Designing a minibinder against a Christiangramia endonuclease

This site on a Christiangramia endonuclease posed a mixed chemical problem. A strand edge offered backbone hydrogen bonds, while aromatic and aliphatic side chains lay among lysines and arginines. A binder had to cover the nonpolar surface while accommodating the positive charges around it.

Target sequence: MEEEKWEPVKGYEALYEISNIGRVKRLERTFTCSRGIIYHLKEKILSSKPNKTSGYVTVNLSKDGIKTNHSVHRLVAELFVDNPHNNNVVNHKDENRSNNTAENLEWVTHGENIAYNGAFQKGREKVKKKVYQFSLDGALINTYSYAGAVAKDGFTPNAVTQVCLGNKKSHKGYFWKYELINP

Starting 73-residue minibinder: MVRFYDENGELVYELPLEDDSLTVPQVVEKFIEYIEDNPELFEGVEVAHAFIYDEGEEDNPDEVTITFPKKKR

In silico complex, binder last:
């Protein structure tokens, strides 16, 4: 593993730094309170935890008496991940939202992010693939971790696989894809 | 929870926090208000160490060192 690198968080210069492996550091500070007393705040590495709903790791950063919540993967990507096309979405390549190393992050379009979450293909032939169930109108109905999982809802795994491969048009009134396709 | 210790490591004040909305400066202001309301409890104290414990993070507190000017009585 390469040596950990630290850069100031944008908008929080001299207050916080972010590392290329996703750690956030609050820098030491000397403050003067309203009564003129001077105090010293010691540097610390912030604890960060996944958001219960989204699964993304977040941190609270304080500036000018205001706490603001930030997504760690975006902080890392803004400083350590090339963005030659000025895309607005940061994606986790391994689909693990807790792995915020810069090497695991990439800037993508909204459409690429939807497709990436729905289809993991590069270099992983024959690995279990997520299967997406769509209505004939193109609405996403359900997501399964692999084709075999559809059996619990009364669908035939082999038939679903054939639809995903393009050998069948539909199964039980639904489209099935290995990729999340935005209608 | 915030715990304040004197320069000898003795606990001199605890402030329970209802939530994590207070910033470090705001916590320090509350401590100073307490000192001003209870000056005899802090007589002779020149340095205090505050440890601010967020809920669920008891082993990763914010550490603050407060240095008081020499007080006249």
């Amino acid at each position: 593993m390469e040596e950990e690198k630290w850069e100031p968080v944008k908008g929080y210069e001299a207050l916080y730094e972010i590392s290329n492996i996703g750690r956030v550091k609050r820098l030491e500070r000397t403050f003067t309170c309203s009564r003129g007393i001077i105090y010293h705040l010691k540097e610390k590495i912030l604890s960060s935890k996944p958001n219960k709903t989204s699964g993304y790791v977040t941190v609270n950063l304080s500036k000018d008496g205001i706490k603001t919540n930030h997504s760690v993967h975006r902080l890392v990507a803004e400083l350590f991940v090339d963005n030659p096309h000025n895309n607005n979405v940061v994606n986790h390549k391994d689909e693990n939202r807790s792995n915020n190393t810069a090497e695991n992050l990439e800037w993508v379009t909204h459409g690429e992010n939807i497709a990436y979450n729905g289809a993991f293909q590069k270099g992983r032939e024959k690995v279990k693939k997520k299967v997406y169930q769509f209505s004939l109108d193109g609405a996403l109905i359900n997501t399964y971790s692999y084709a075999g999982a559809v059996a619990k809802d009364g669908f035939t795994p082999n038939a679903v696989t054939q639809v995903c491969l393009g050998n069948k048009k539909s199964h039980k009134g639904y489209f099935w894809k290995y990729e999340l396709i935005n209608p | 929870m915030v715990r304040f210790y004197d320069e000898n490591g003795e606990l001199v004040y605890e402030l329970p926090l209802e939530d994590d909305s207070l910033t470090v400066p705001q916590v320090v202001e509350k401590f100073i208000e307490y000192i001003e309301d209870n000056p005899e409890l802090f007589e002779g104290v020149e340095v205090a160490h505050a440890f601010i414990y967020d809920e669920g993070e008891e082993d990763n507190p914010d550490e603050v060192t407060i240095t008081f000017p020499k007080k006249k009585r």

All structures and binding effects described here were inferred by computation, not observed in experiments.

In the starting design, the binder's fourth strand paired with the target, joining Glu63, Thr65 and Thr67 to target Lys42, His40 and Ile38 through their backbones. Its first helix lay across target Phe31, Ile37, Tyr39 and Leu41, and its Asp62 formed salt bridges with target Arg26 and Lys44. Each step was compared with the baseline, the best design up to that point. All substitutions were in the binder.

1. Phe4 to Leu and Tyr13 to Arg, in the first and second strands, gave what was expected to be a stronger binder. Neither position touched the target consistently, before or after. In the helix, Val28 gained target Phe31, and Ile32 moved from target Ile37 to Tyr39. Any benefit was presumably indirect. This design became the baseline.

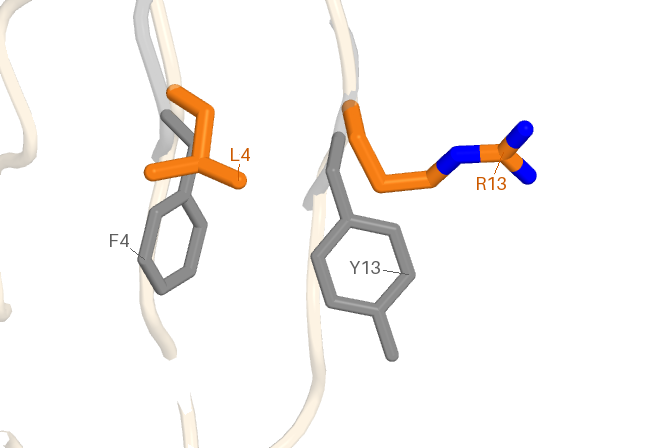
Phe4 to Leu and Tyr13 to Arg, with old side chains gray and new ones orange; target residues, blue in close-ups, are too distant to appear. Throughout, dashed lines are the polar contacts of just the one model drawn; only those that persist from model to model count as bonds in the text.

2. With Ser21 to Leu in a loop and Gln26 to Arg in the helix, a weaker binder was expected. The old residues had grazed target Lys67 and Gly65, respectively, and the new ones made no lasting contact. Binder Val28 and Ile66 also lost target Phe31 and Tyr39, so poorer coverage of these rings may have mattered.

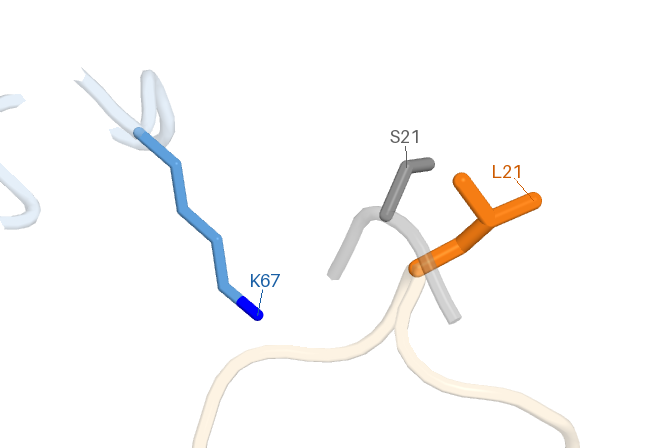
Ser21 to Leu, with target Lys67.

3. Leu22 to Ile and Glu36 to Ser were expected to make a weaker binder. Loop position 22 kept its backbone hydrogen bond to target Lys67. In the helix, Ser36 hydrogen-bonded to target Arg35, which the baseline's glutamate had only brushed. That bond may not have offset the rearranged packing, as binder Val28 left target Phe31 and Ile32 traded Tyr39 for Cys33 and Ile37.

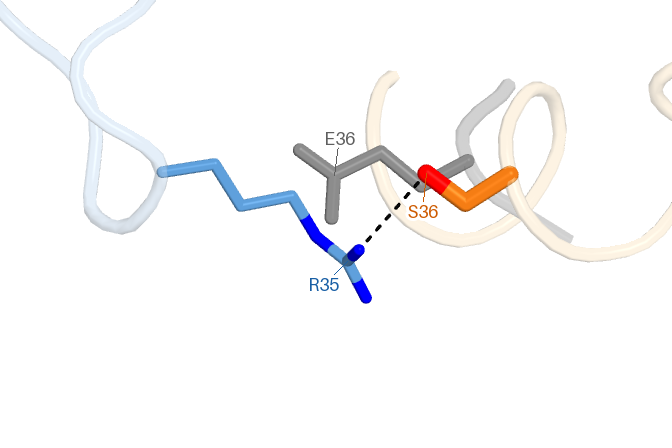
Glu36 to Ser beside target Arg35, with the old binder superimposed on the new pose.

4. The variant carrying Ile32 to Trp and Glu57 to Ala was also expected to be a weaker binder. The helix isoleucine had rested on target Phe31 and Tyr39, whereas tryptophan lay against Arg35 and Ile37. Loop residue Ala57 could not keep glutamate's hydrogen bond to target Ser47. Binder Val28, Ile66 and Phe68 lost nonpolar contacts too, suggesting that the bulky indole fitted poorly.

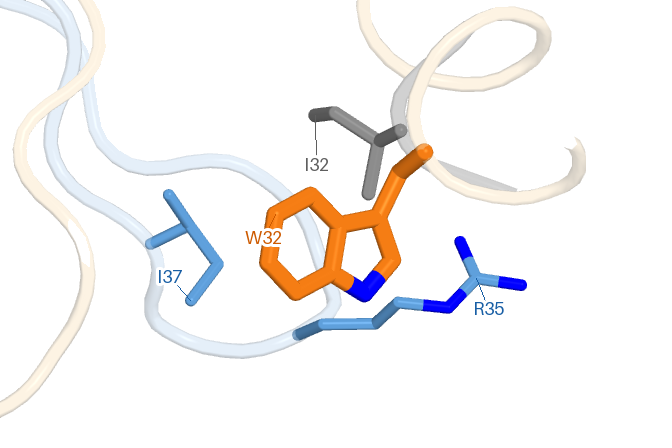
Ile32 to Trp near target Arg35 and Ile37, with the old binder overlaid on the new pose.

5. Glu29 to Val in the helix and Asp62 to Ala in the pairing strand produced an expected binder far weaker than the baseline. Valine lost glutamate's marginal contact with target Phe31. Alanine gave up the salt bridges to target Arg26 and Lys44, and binder Asn60 lost its backbone bond to Lys44. Removing the charge pairs without a substantial replacement contact plausibly hurt, although Val29 could have shared responsibility.

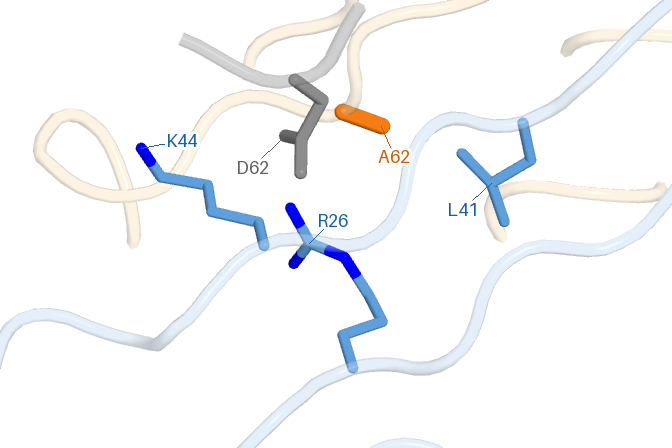
Asp62 to Ala, with target Arg26, Leu41 and Lys44.

6. Glu36 to Leu, Glu46 to Lys and Asp62 to His together left expected binding about the same. Leu36 settled against target Arg35, while loop position 46 stayed out of contact. His62 lost the salt bridges but hydrogen-bonded to target Arg26 and leaned on both it and Lys44. Histidine could apparently stand in for aspartate, unless another substitution masked a cost. The baseline was retained.

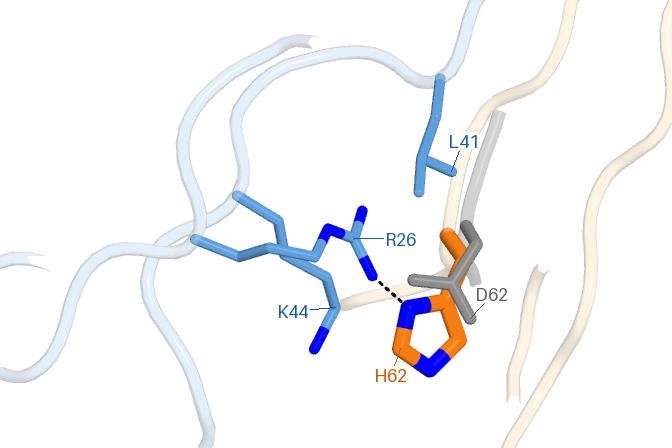
Asp62 to His, with target Arg26, Leu41 and Lys44.

7. After the loop substitutions Thr23 to Asn and Pro61 to Val, the design was expected to be a much weaker binder. No reliable binding arrangement emerged, so new contacts could not be assessed. Thr23 had rested against target Ser62 and Gly65, and Pro61 had skimmed Lys44. Losing threonine's fit or proline's rigidity might have unsettled the loops.

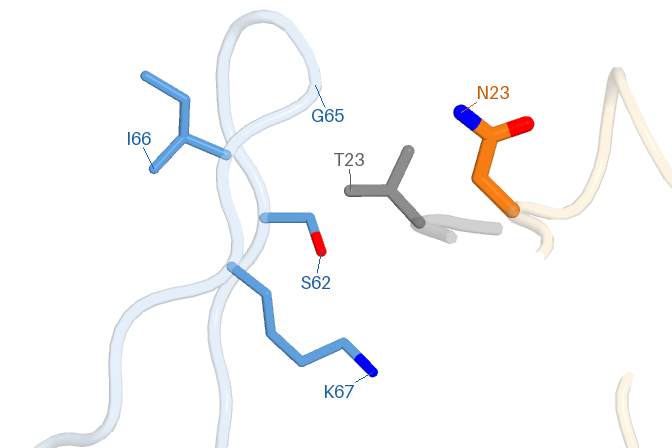
Thr23 to Asn, with target Ser62, Gly65, Ile66 and Lys67.

8. Gln26 to Tyr in the helix and Ile66 to Arg in the pairing strand led to a far weaker expected binder. Tyr26 found no stable partner. Ile66 had covered target Tyr39, but arginine lay against Ile37, and the whole binder shifted. Placing a positive charge on a nonpolar patch of an already basic site was a likely cause.

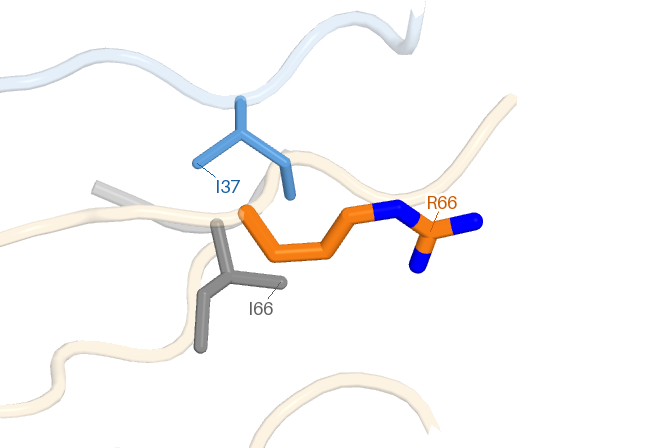
Ile66 to Arg near target Ile37, with the old binder superimposed on the new pose.

9. Combining Glu29 to Ala, Glu36 to Ile and Pro69 to Met was expected to yield a much weaker binder. Its placement was too uncertain to interpret. Both helix glutamates had made only glancing contacts, whereas loop residue Pro69 had sat against target Gly36 and Ile37. The loss could not be assigned to any one substitution.

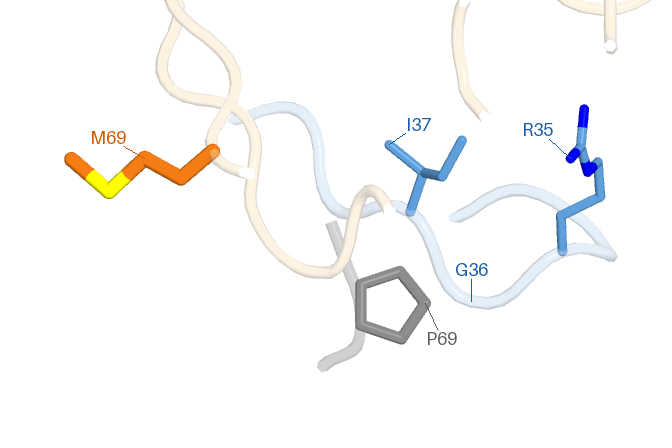
Pro69 to Met near target Arg35, Gly36 and Ile37, with the variant placed on the earlier pose.

10. Gln26 to Gly with Glu57 to Ser was expected to be a weaker binder. Glycine lost the faint contact with target Gly65, and serine lost the hydrogen bond to target Ser47. Binder Val28, Ile32 and Ile66 also lost aromatic partners, perhaps because glycine loosened the helix.

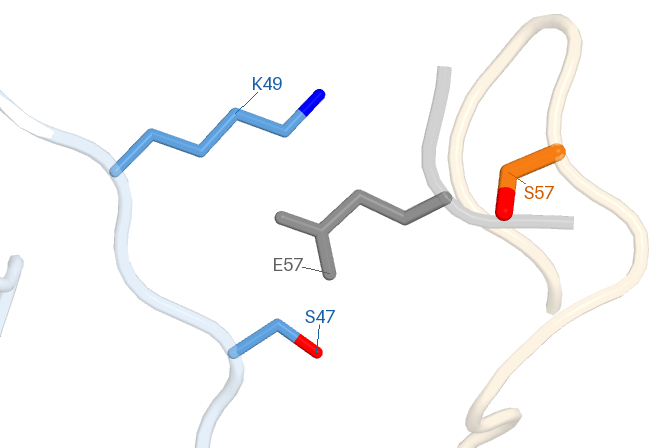
Glu57 to Ser, with target Ser47 and Lys49.

11. Val2 to Ile, Glu36 to Leu and Asp54 to Phe made the design a stronger binder in the prediction. Strand position 2 and loop position 54 had no persistent target contacts in either form. Leu36 again lay against target Arg35, whose hydrocarbon stem could suit a nonpolar neighbor, and binder Glu29 gained a hydrogen bond to target Tyr39. Both features had also appeared in step 6 without a net gain, so leucine alone could not be credited. All three substitutions entered the baseline.

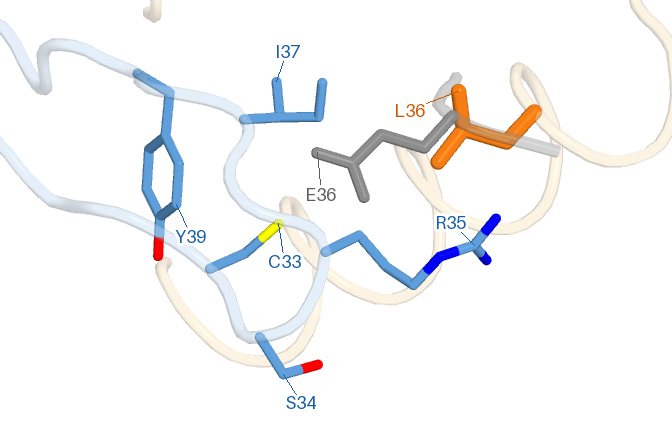
Glu36 to Leu, with target Cys33, Ser34, Arg35, Ile37 and Tyr39.

12. From Phe31 to Thr and Asp62 to His, a stronger binder was expected. The binder's helix position 31 remained out of contact. His62 exchanged the salt bridges for packing against target Arg26. Nearby, binder Asn60 gained a backbone hydrogen bond to Arg26 and contact with target Leu46, while binder Leu22 and Thr23 let go of target Lys67. The reorganized loop around position 60 may have helped, but neither substitution was tested alone. Both were carried forward.

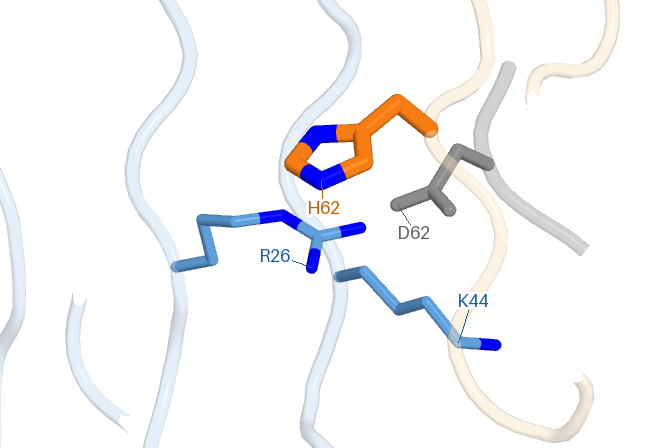
Asp62 to His, with target Arg26 and Lys44.

13. The design with Val28 to Leu, Glu29 to Trp and Ile66 to Val was expected to be a far weaker binder. It could not be placed dependably on the target. Val28 and Ile66 had both touched target Tyr39, from helix and strand, and Glu29 had hydrogen-bonded to target Ser34. Enlarging the helix side chains while shortening the strand's probably spoiled this fit.

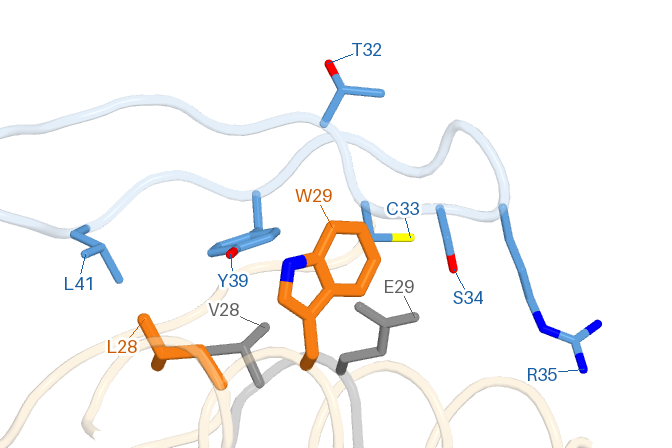
Glu29 to Trp and Val28 to Leu near target Ser34, Arg35, Tyr39 and Leu41, with the variant placed on the earlier pose.

14. Phe54 to Tyr and Pro61 to His, both in loops, made little difference to expected binding. Tyrosine lost a slight contact with target Lys67. His61 kept proline's backbone hydrogen bond to target Arg26, which suggested that proline itself was not essential. The baseline stayed.

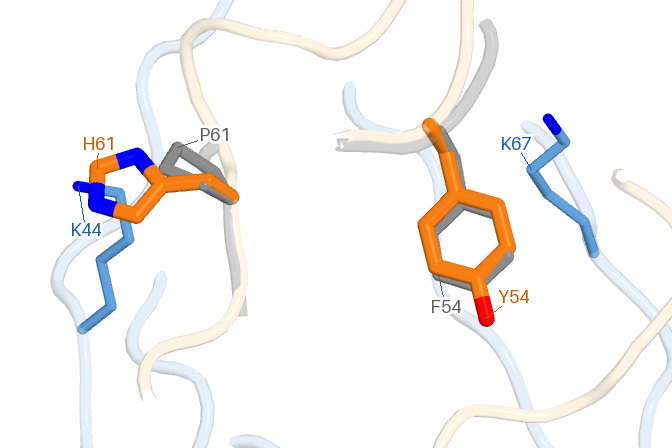
Pro61 to His and Phe54 to Tyr, with target Lys44 and Lys67.

15. Phe54 to Arg, Val64 to Phe and Phe68 to Ala were expected to give a much weaker binder. Arg54 brought positive charge close to target Lys67. In the pairing strand, Phe64 kept target Leu41 but lost Tyr39, and loop residue Ala68 no longer reached target Ile37. Repulsion and lost nonpolar contact could both have contributed.

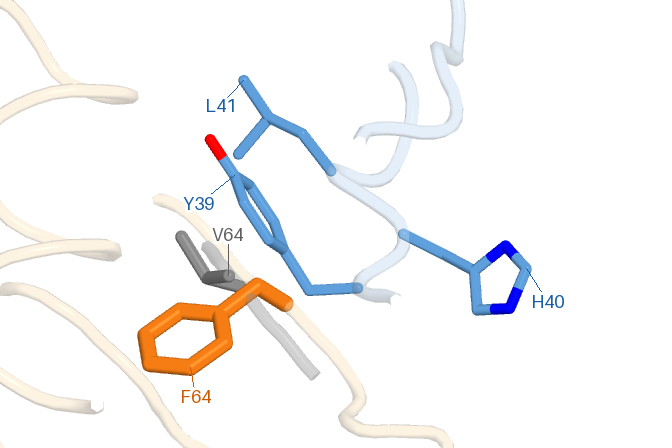
Val64 to Phe, with target Tyr39, His40 and Leu41.

16. With the loop substitutions Asp20 to Ser and Phe54 to Met, the expected binder was neither clearly stronger nor weaker. Both positions only grazed target Lys67, before and after. Binder Glu55 gained a backbone hydrogen bond to Lys67, while Glu33 lost its salt bridge to target Arg35, possibly an even trade. Neither substitution was kept.

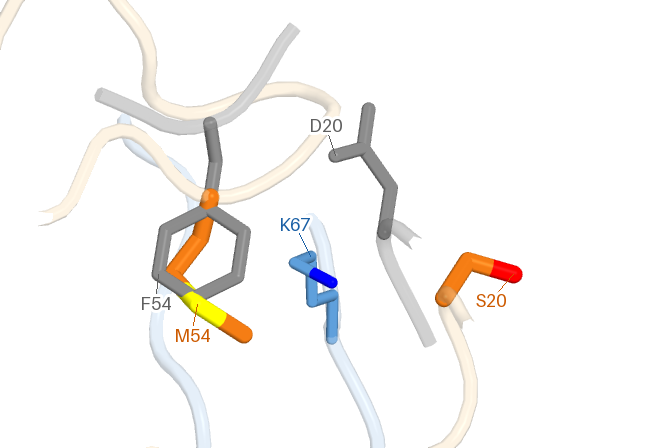
Asp20 to Ser and Phe54 to Met, with target Lys67.

The best design came from step 12 and was expected to be a far stronger binder than the start, with a confidently modelled interface. It carried Ile2, Leu4, Arg13, Thr31, Leu36, Phe54 and His62.

Final sequence: MIRLYDENGELVRELPLEDDSLTVPQVVEKTIEYILDNPELFEGVEVAHAFIYFEGEEDNPHEVTITFPKKKR

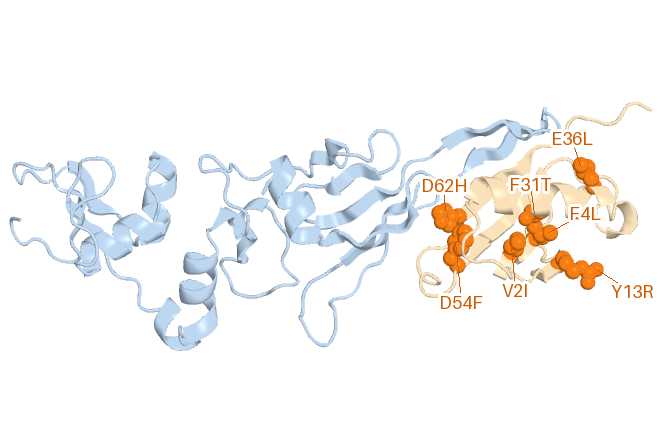
The final complex, with the target pale blue, the binder pale orange and side chains differing from the start as orange spheres.

The predictions favored a binder whose residues 63, 65 and 67 paired through their backbones with the target's strand edge, with Glu63 also forming a salt bridge to target Lys42. They favored compact nonpolar side chains at binder positions 24, 25, 28, 32, 64 and 66, and phenylalanine at 68, covering target Phe31, Cys33, Ile37, Tyr39 and Leu41. Around this patch, binder Glu29 hydrogen-bonded to target Ser34, Glu33 and Leu36 met target Arg35, and the Asn60 loop engaged target Arg26 and Ser47. Position 62 accepted aspartate or histidine against Arg26.

Because substitutions always came in groups, the cautions were tentative. The predictions disfavored designs with bulky aromatics at binder positions 29, 32 or 64, arginine at 54 or 66, or alanine at 62 or 68, as well as every design that replaced Gln26, Glu29 or Glu57.